Side-chain changes in a minibinder against a hydrogenase maturation protease

The target was a hydrogenase maturation protease from the Terrabacteria group, possibly a single domain of the full protein.

Target sequence: METVIIGCGNLLRGDDGVGPILIRRLWELGLPPGVRVVDGGTAGMDVAFQMRGAARVIIVDASRTGAAPGSLYRVPGATLEQIPPPQGMNLHAFRWDYALAFARWLLKEEYPRDVTVYLIEGACFDPGAPLSQAVTVSVESLAHQMLTELNASLQRT

Starting binder, 65 residues: QYRYTLDEIEALANGVEVEGAEQDIFNDSDDPEKRDFLIHAHTKKGLLILKKVGKKITRTLIPPI

Backbone model:
Amino acid sequence: METVIIGCGNLLRGDDGVGPILIRRLWELGLPPGVRVVDGGTAGMDVAFQMRGAARVIIVDASRTGAAPGSLYRVPGATLEQIPPPQGMNLHAFRWDYALAFARWLLKEEYPRDVTVYLIEGACFDPGAPLSQAVTVSVESLAHQMLTELNASLQRT
Amino acid sequence: QYRYTLDEIEALANGVEVEGAEQDIFNDSDDPEKRDFLIHAHTKKGLLILKKVGKKITRTLIPPI
Repeated sequence: METVIIGCGNLLRGDDGVGPILIRRLWELGLPPGVRVVDGGTAGMDVAFQMRGAARVIIVDASRTGAAPGSLYRVPGATLEQIPPPQGMNLHAFRWDYALAFARWLLKEEYPRDVTVYLIEGACFDPGAPLSQAVTVSVESLAHQMLTELNASLQRT
Repeated sequence: QYRYTLDEIEALANGVEVEGAEQDIFNDSDDPEKRDFLIHAHTKKGLLILKKVGKKITRTLIPPI
């Protein structure tokens, strides 16, 4: 059974690059059997495309809510149940919640039963800015936490 | 830099129009009661996800990990 980890966001915009950077770090640390990582980019249709056929999907994205930079949230996929798809294809900016709502509508029974979203609160989203230090610390922490959980899941199966 | 005050979140949950909220609405309608939205807000206890679909309003609080 395949687990797909999708890192979302724009590498060119400071902390919005946290998703792609985290999946690169996971790949560097070593992926367990049955786990792959994918750059989901900034388009919701790419996320839906990558989710098809996976038993488990983990989304990683930045948040910008005013919380302390580097704050981590784990959002259960059930939070997005019963949301109608966004109207048309007018998704000018990526939103993980709208992308998952669209994927649920498109994939129907093929939508993965196990979806989780990790959010990392960003501090700076300026073009060309590096990842902030608080976000960098949280990336390292979350990467190790995710690998520990994924390896523990293999033991149970 | 959060998007909404707590008063604005309460207004949205009760079907009251809030200026600028249309960017969080995912089926636009002239009738505010028929609009659906999904809003993320920072609170002292964590990330609040406010969801309105039809007449059903759901609040989900996600504490930081």

The site on the target included a strand carrying L72, Y73 and V75, loops around T65 and I83, and the stretch from R95 to Y98. The binder met it mainly with four strands. All structures and binding effects described here were computed, and none was measured at the bench. Each mutant was compared with the parent sequence, meaning the best design up to that point, and every change was made in the binder.

1. F26H was predicted to be tolerated. On the first strand, phenylalanine had lain against target I83, P84, P86 and Y98. Histidine kept the Y98 contact and hydrogen-bonded to the P84 backbone, perhaps making up for the lost nonpolar surface. The change was not kept.

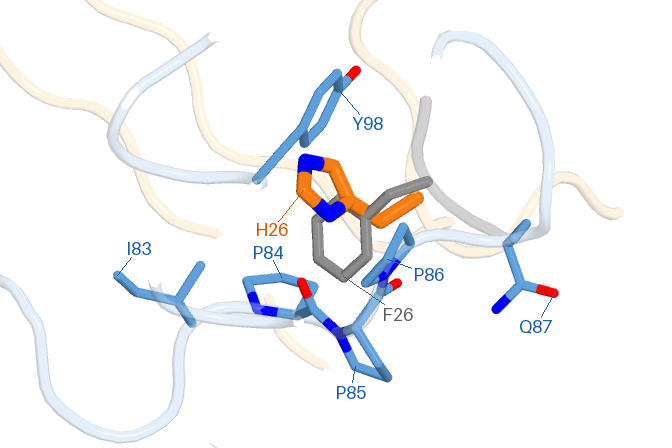
F26H near target I83, P84, P86 and Y98, with the old side chain gray, the new one orange and target residues blue. Throughout, dashed lines are the polar contacts of just the one model drawn; a bond that most other predictions lack is treated as absent in the text.

2. Predicted affinity decreased with I62E, and the mutant was dropped. The fourth-strand isoleucine had rested on target Y73 and V75, whereas the mutant had no reliable placement on the target. A carboxylate is costly to strip of water and probably suited this nonpolar patch poorly.

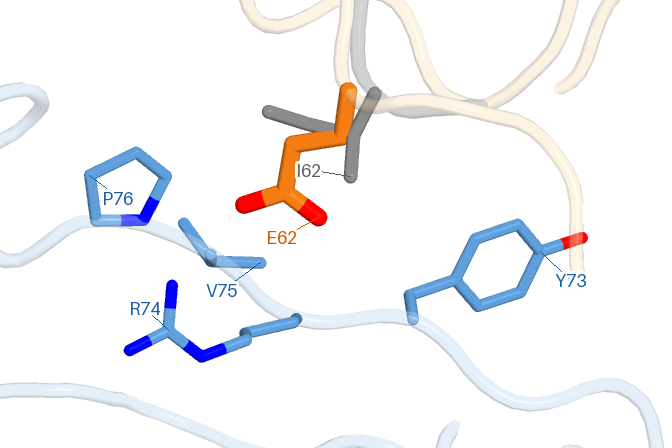
I62E overlaid on the parent pose, beside target Y73 and V75.

3. F26L left predicted affinity about level and was not adopted. Leucine retained target Y98 but gave up I83, P84 and P86, and binder N27 lost touch with target Q87. Together with the histidine mutant, this suggested that the broad reach of phenylalanine was dispensable.

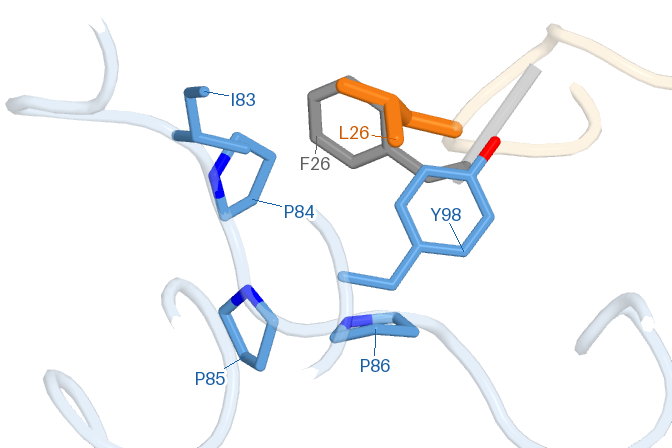
F26L with target I83, P84, P86 and Y98.

4. N27S was expected neither to help nor to hurt, so the parent sequence stayed. The first-strand asparagine had leaned on target Q87, while serine found no lasting partner. Elsewhere, binder L38 gained target L80, and binder D24 lost a backbone hydrogen bond to target Y98. The Q87 contact appeared to matter little.

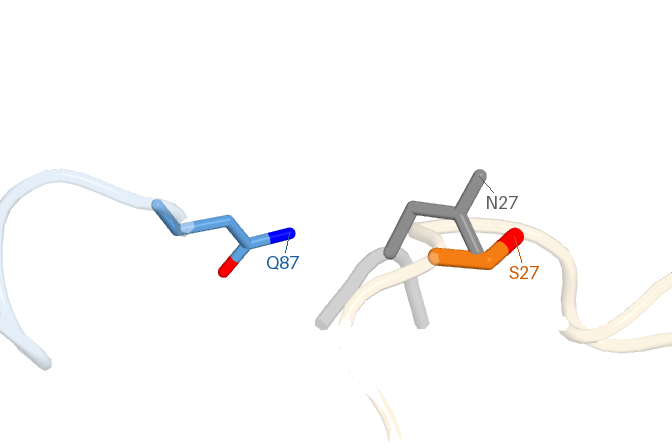
N27S next to target Q87.

5. I49M was predicted to be damaging and was discarded. Isoleucine on the third strand had fitted against target V75 and T79, and with methionine the binding arrangement became uncertain. Since both are hydrophobic, shape may have mattered: isoleucine is compact and branches near the backbone, which suits a strand, while methionine is long and flexible.

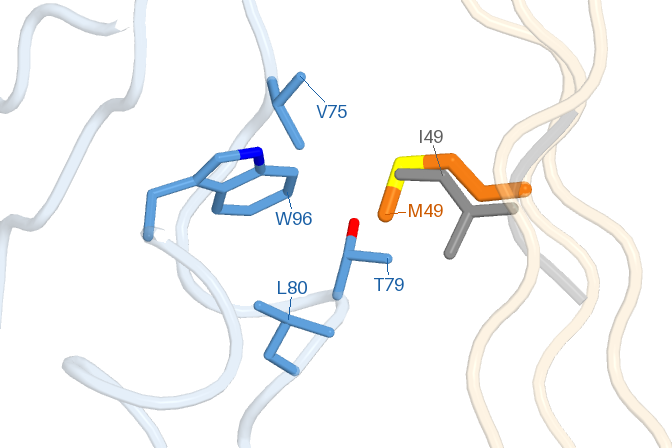
I49M among target V75, T79, L80 and W96.

6. I65K was expected to hurt and was not retained. The binder's last residue had made a backbone-to-backbone hydrogen bond with target L72 and nestled against L72, R74 and Y118. The mutant could not be positioned with confidence. Lysine has the same backbone groups, so poorer nonpolar contact or repulsion from R74 seemed the likelier cause.

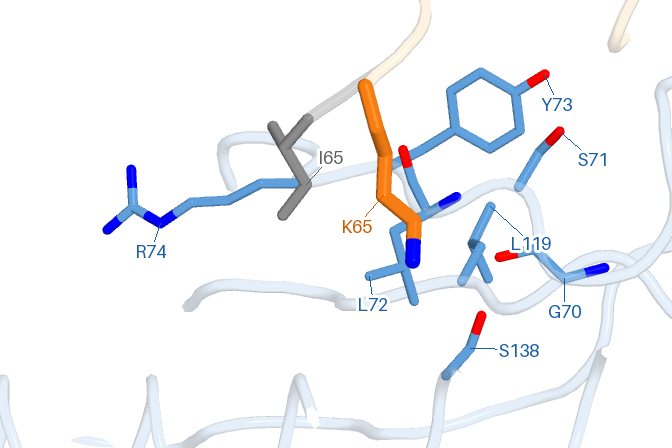
I65K superimposed on the parent pose, near target L72, Y73 and R74.

7. L47R was predicted to destabilize the complex and was set aside. The third-strand leucine had covered target Y73, and the mutant yielded no dependable binding geometry. Arginine can stack on aromatic rings, but its length and charge were probably hard to accommodate here.

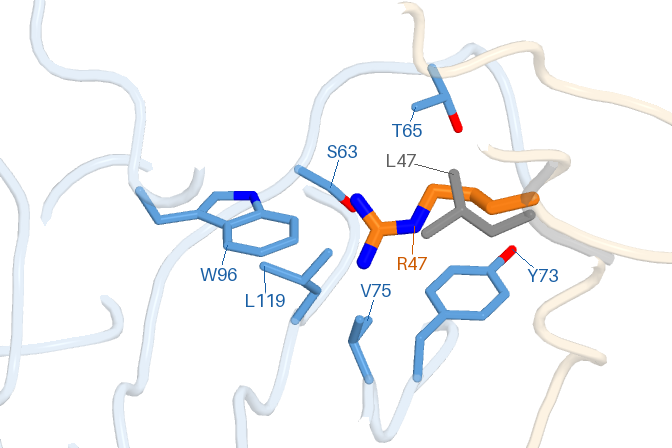
L47R placed on the parent pose, with target T65, Y73, V75 and W96.

8. With H42A, predicted affinity decreased, and the parent sequence was again retained. The second-strand histidine had lain along target T65, G66 and A67. No trustworthy complex emerged for the mutant. Removing the ring may have cost contact that this particular parent sequence depended on.

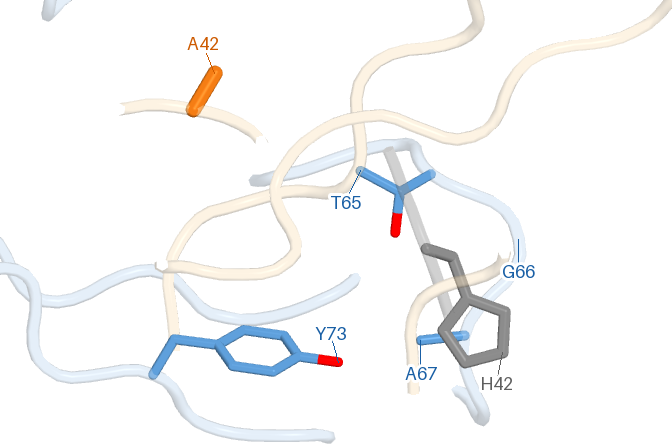
H42A overlaid on the parent pose, alongside target T65, G66, A67 and Y73.

9. D24S was predicted to be strongly advantageous, and the mutant became the parent sequence. The first-strand aspartate had formed a salt bridge with target R95 and a backbone hydrogen bond to Y98. Serine hydrogen-bonded to both R95 and D97 and sat against Y98. Binder E22 also engaged target R64 and R95, although binder N27 left target Q87 and binder L38 lost its backbone bond to target R95. A hydroxyl can both donate and accept hydrogen bonds, so it plausibly suited this pair of opposite charges better than a carboxylate, which D97 would repel.

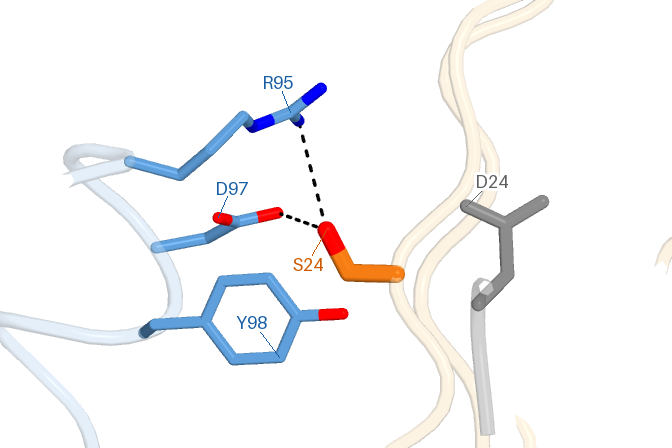
D24S with target R95, D97 and Y98.

10. Predicted affinity decreased for A21L, which was not kept. The first-strand alanine had only grazed target R64 and T65. The mutant gained a backbone-to-backbone hydrogen bond between L21 and target T65, and binder E22, Q23 and V53 added contacts too. These gains did not explain the outcome.

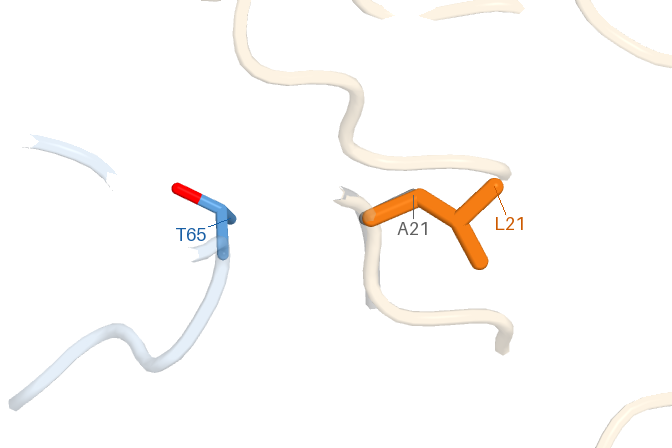
A21L beside target T65.

11. S24I was expected to hurt, and serine stayed. Isoleucine touched target R95 and Y98 but could not supply the hydrogen bonds to R95 and D97. Binder F26 lost target A101, while binder A21 gained a backbone bond to target T65. Having outdone both aspartate and isoleucine, serine seemed to fit by being small, polar and uncharged.

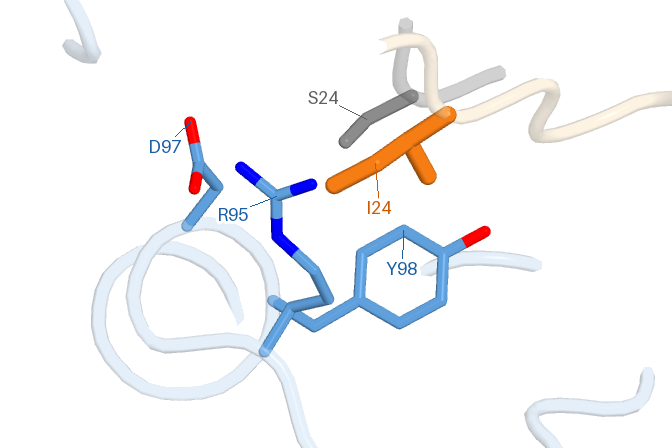
S24I facing target R95, D97 and Y98.

12. H40L was predicted to stabilize the complex and was carried forward with D24S in the new parent sequence. On the second strand, both histidine and leucine lay against target W96. The hydrogen bond from H40 to target D97 in the starting design was already absent, so the polar ring had little to offer, and leucine probably made a better partner for the tryptophan. Binder A21 also gained a backbone bond to target T65, and binder V53 reached target Q82.

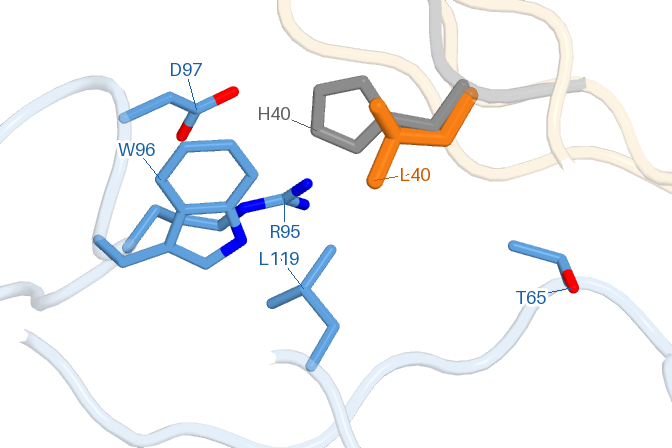
H40L near target T65, R95, W96, D97 and L119.

13. Y4F made no appreciable difference to predicted affinity and was not adopted. Neither residue at this loop position held a steady contact with the target, so removing the hydroxyl presumably had little bearing on the interface.

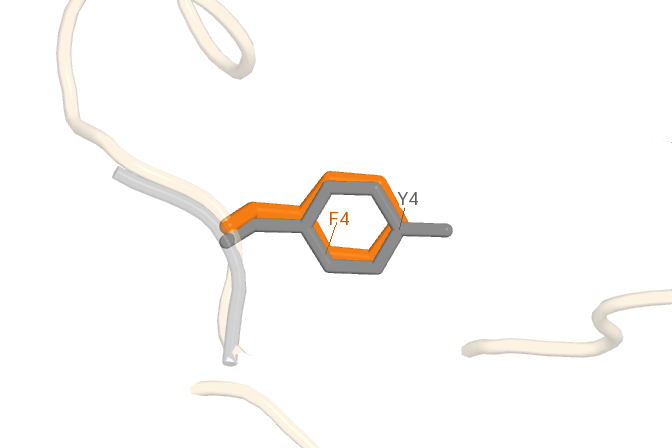
Y4F, with no target residue close enough to be drawn.

14. E22P was predicted to be severely damaging and was discarded. The first-strand glutamate had hydrogen-bonded to the backbone of target R64, lain along R64 and R95, and formed a salt bridge with R95. Proline merely brushed target T65. Binder S24 lost its hold on target R95, D97 and Y98, and new contacts from binder Q23, I25 and I49 did not compensate. Proline lacks a backbone NH and restricts the chain, so it may have distorted the strand as well as removing the glutamate's contacts.

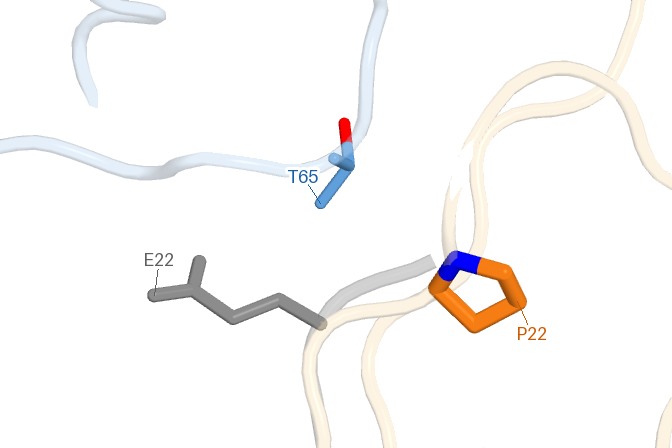
E22P near target T65, with the parent binder overlaid on the new pose.

15. E22Y was expected to hurt, so glutamate remained. Tyrosine contacted and hydrogen-bonded to target D97 in place of R64 and R95. Binder S24 lost its bond to target R95, and binder K51 lost its packing against target T79 and I83. Like proline, the bulky ring seemed to unsettle the polar network around S24.

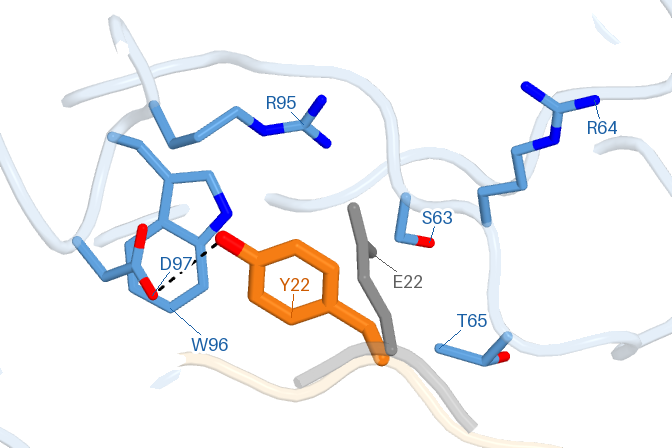
E22Y among target R64, T65, R95, W96 and D97.

16. I25V was predicted to be tolerated but brought no gain and was not kept. The first-strand isoleucine had made a backbone hydrogen bond to target Y98, which valine only skimmed. Neither that bond nor the extra methyl group appeared critical.

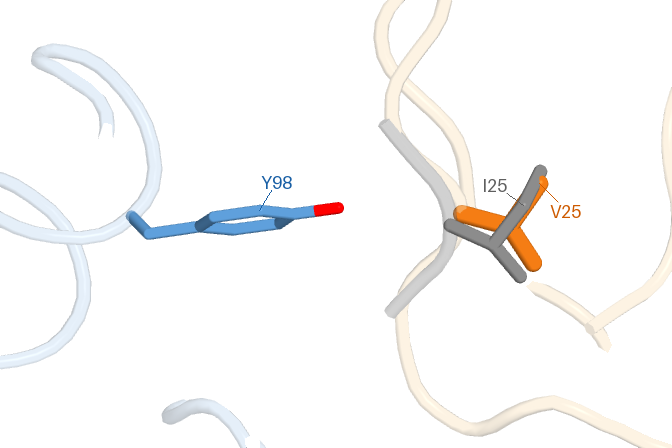
I25V next to target Y98.

17. Predicted affinity decreased sharply with I49G, and the mutant was dropped. Glycine lost the contacts with target V75 and T79, and binder A21 lost its backbone bond to target T65. Binder F26, L47 and I62 picked up other contacts, to no avail. Glycine probably left a gap and loosened the strand, which, alongside the methionine result, pointed to a need for a well-fitted side chain.

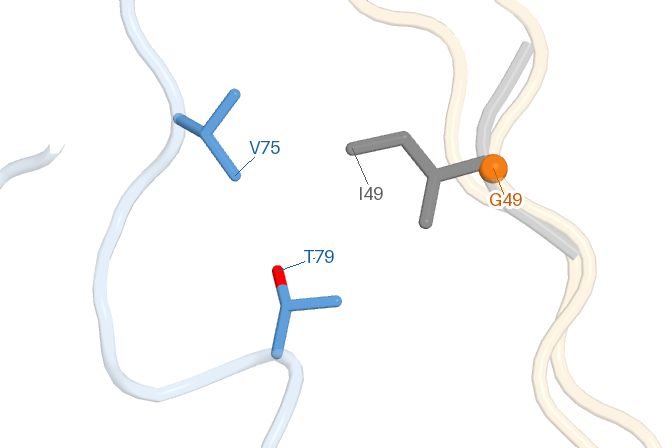
I49G with target V75 and T79.

18. H42A, now made in the D24S/H40L parent sequence, was predicted to be tolerated, though without a gain it was not adopted. Alanine kept target T65 and A67 but lost G66. Binder E22 gave up its salt bridge to target R95 and moved against S63 and T65, while binder Q23 made a backbone bond to R95. The same change had been unfavorable in the starting design, so the improved interface may have relied less on the histidine.

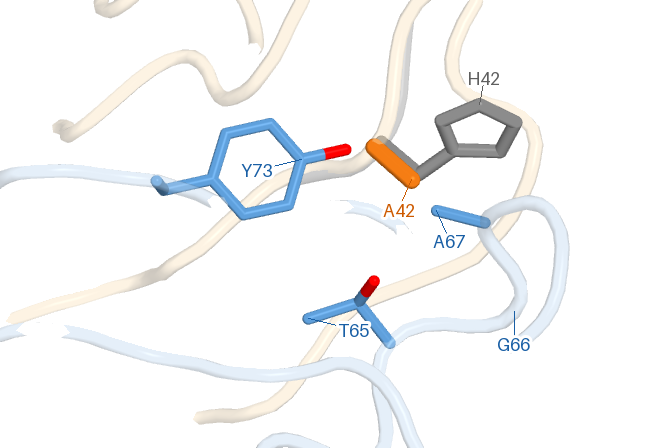
H42A beside target T65, G66, A67 and Y73.

The best design overall was D24S/H40L. It was predicted to be far better than the starting binder, and its interface was modelled with confidence.

Final sequence: QYRYTLDEIEALANGVEVEGAEQSIFNDSDDPEKRDFLILAHTKKGLLILKKVGKKITRTLIPPI

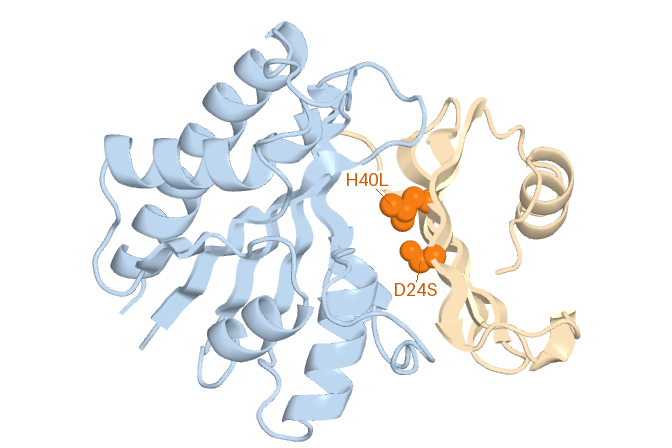
The final complex, with the target pale blue, the binder pale orange and the side chains changed from the start as orange spheres.

The predictions favored a binder with a polar first strand beside a closely fitted hydrophobic face. They preferred a small, neutral hydrogen-bonding side chain at position 24, between target R95 and D97. They also preferred glutamate at 22, near target R64 and R95, although its salt bridge could be lost without evident cost. On the hydrophobic face, they favored leucine at 40 against target W96, leucine at 47 and isoleucine at 62 against Y73, isoleucine at 49 against V75 and T79, and isoleucine at 65 against L72 and Y118.

Binder positions 4, 25, 26 and 27 accepted the changes tried, and position 42 accepted alanine only in the improved background. The predictions argued against the charged residues tried at 47, 62 and 65, methionine or glycine at 49, aspartate or isoleucine at 24, proline or tyrosine at 22, and leucine at 21.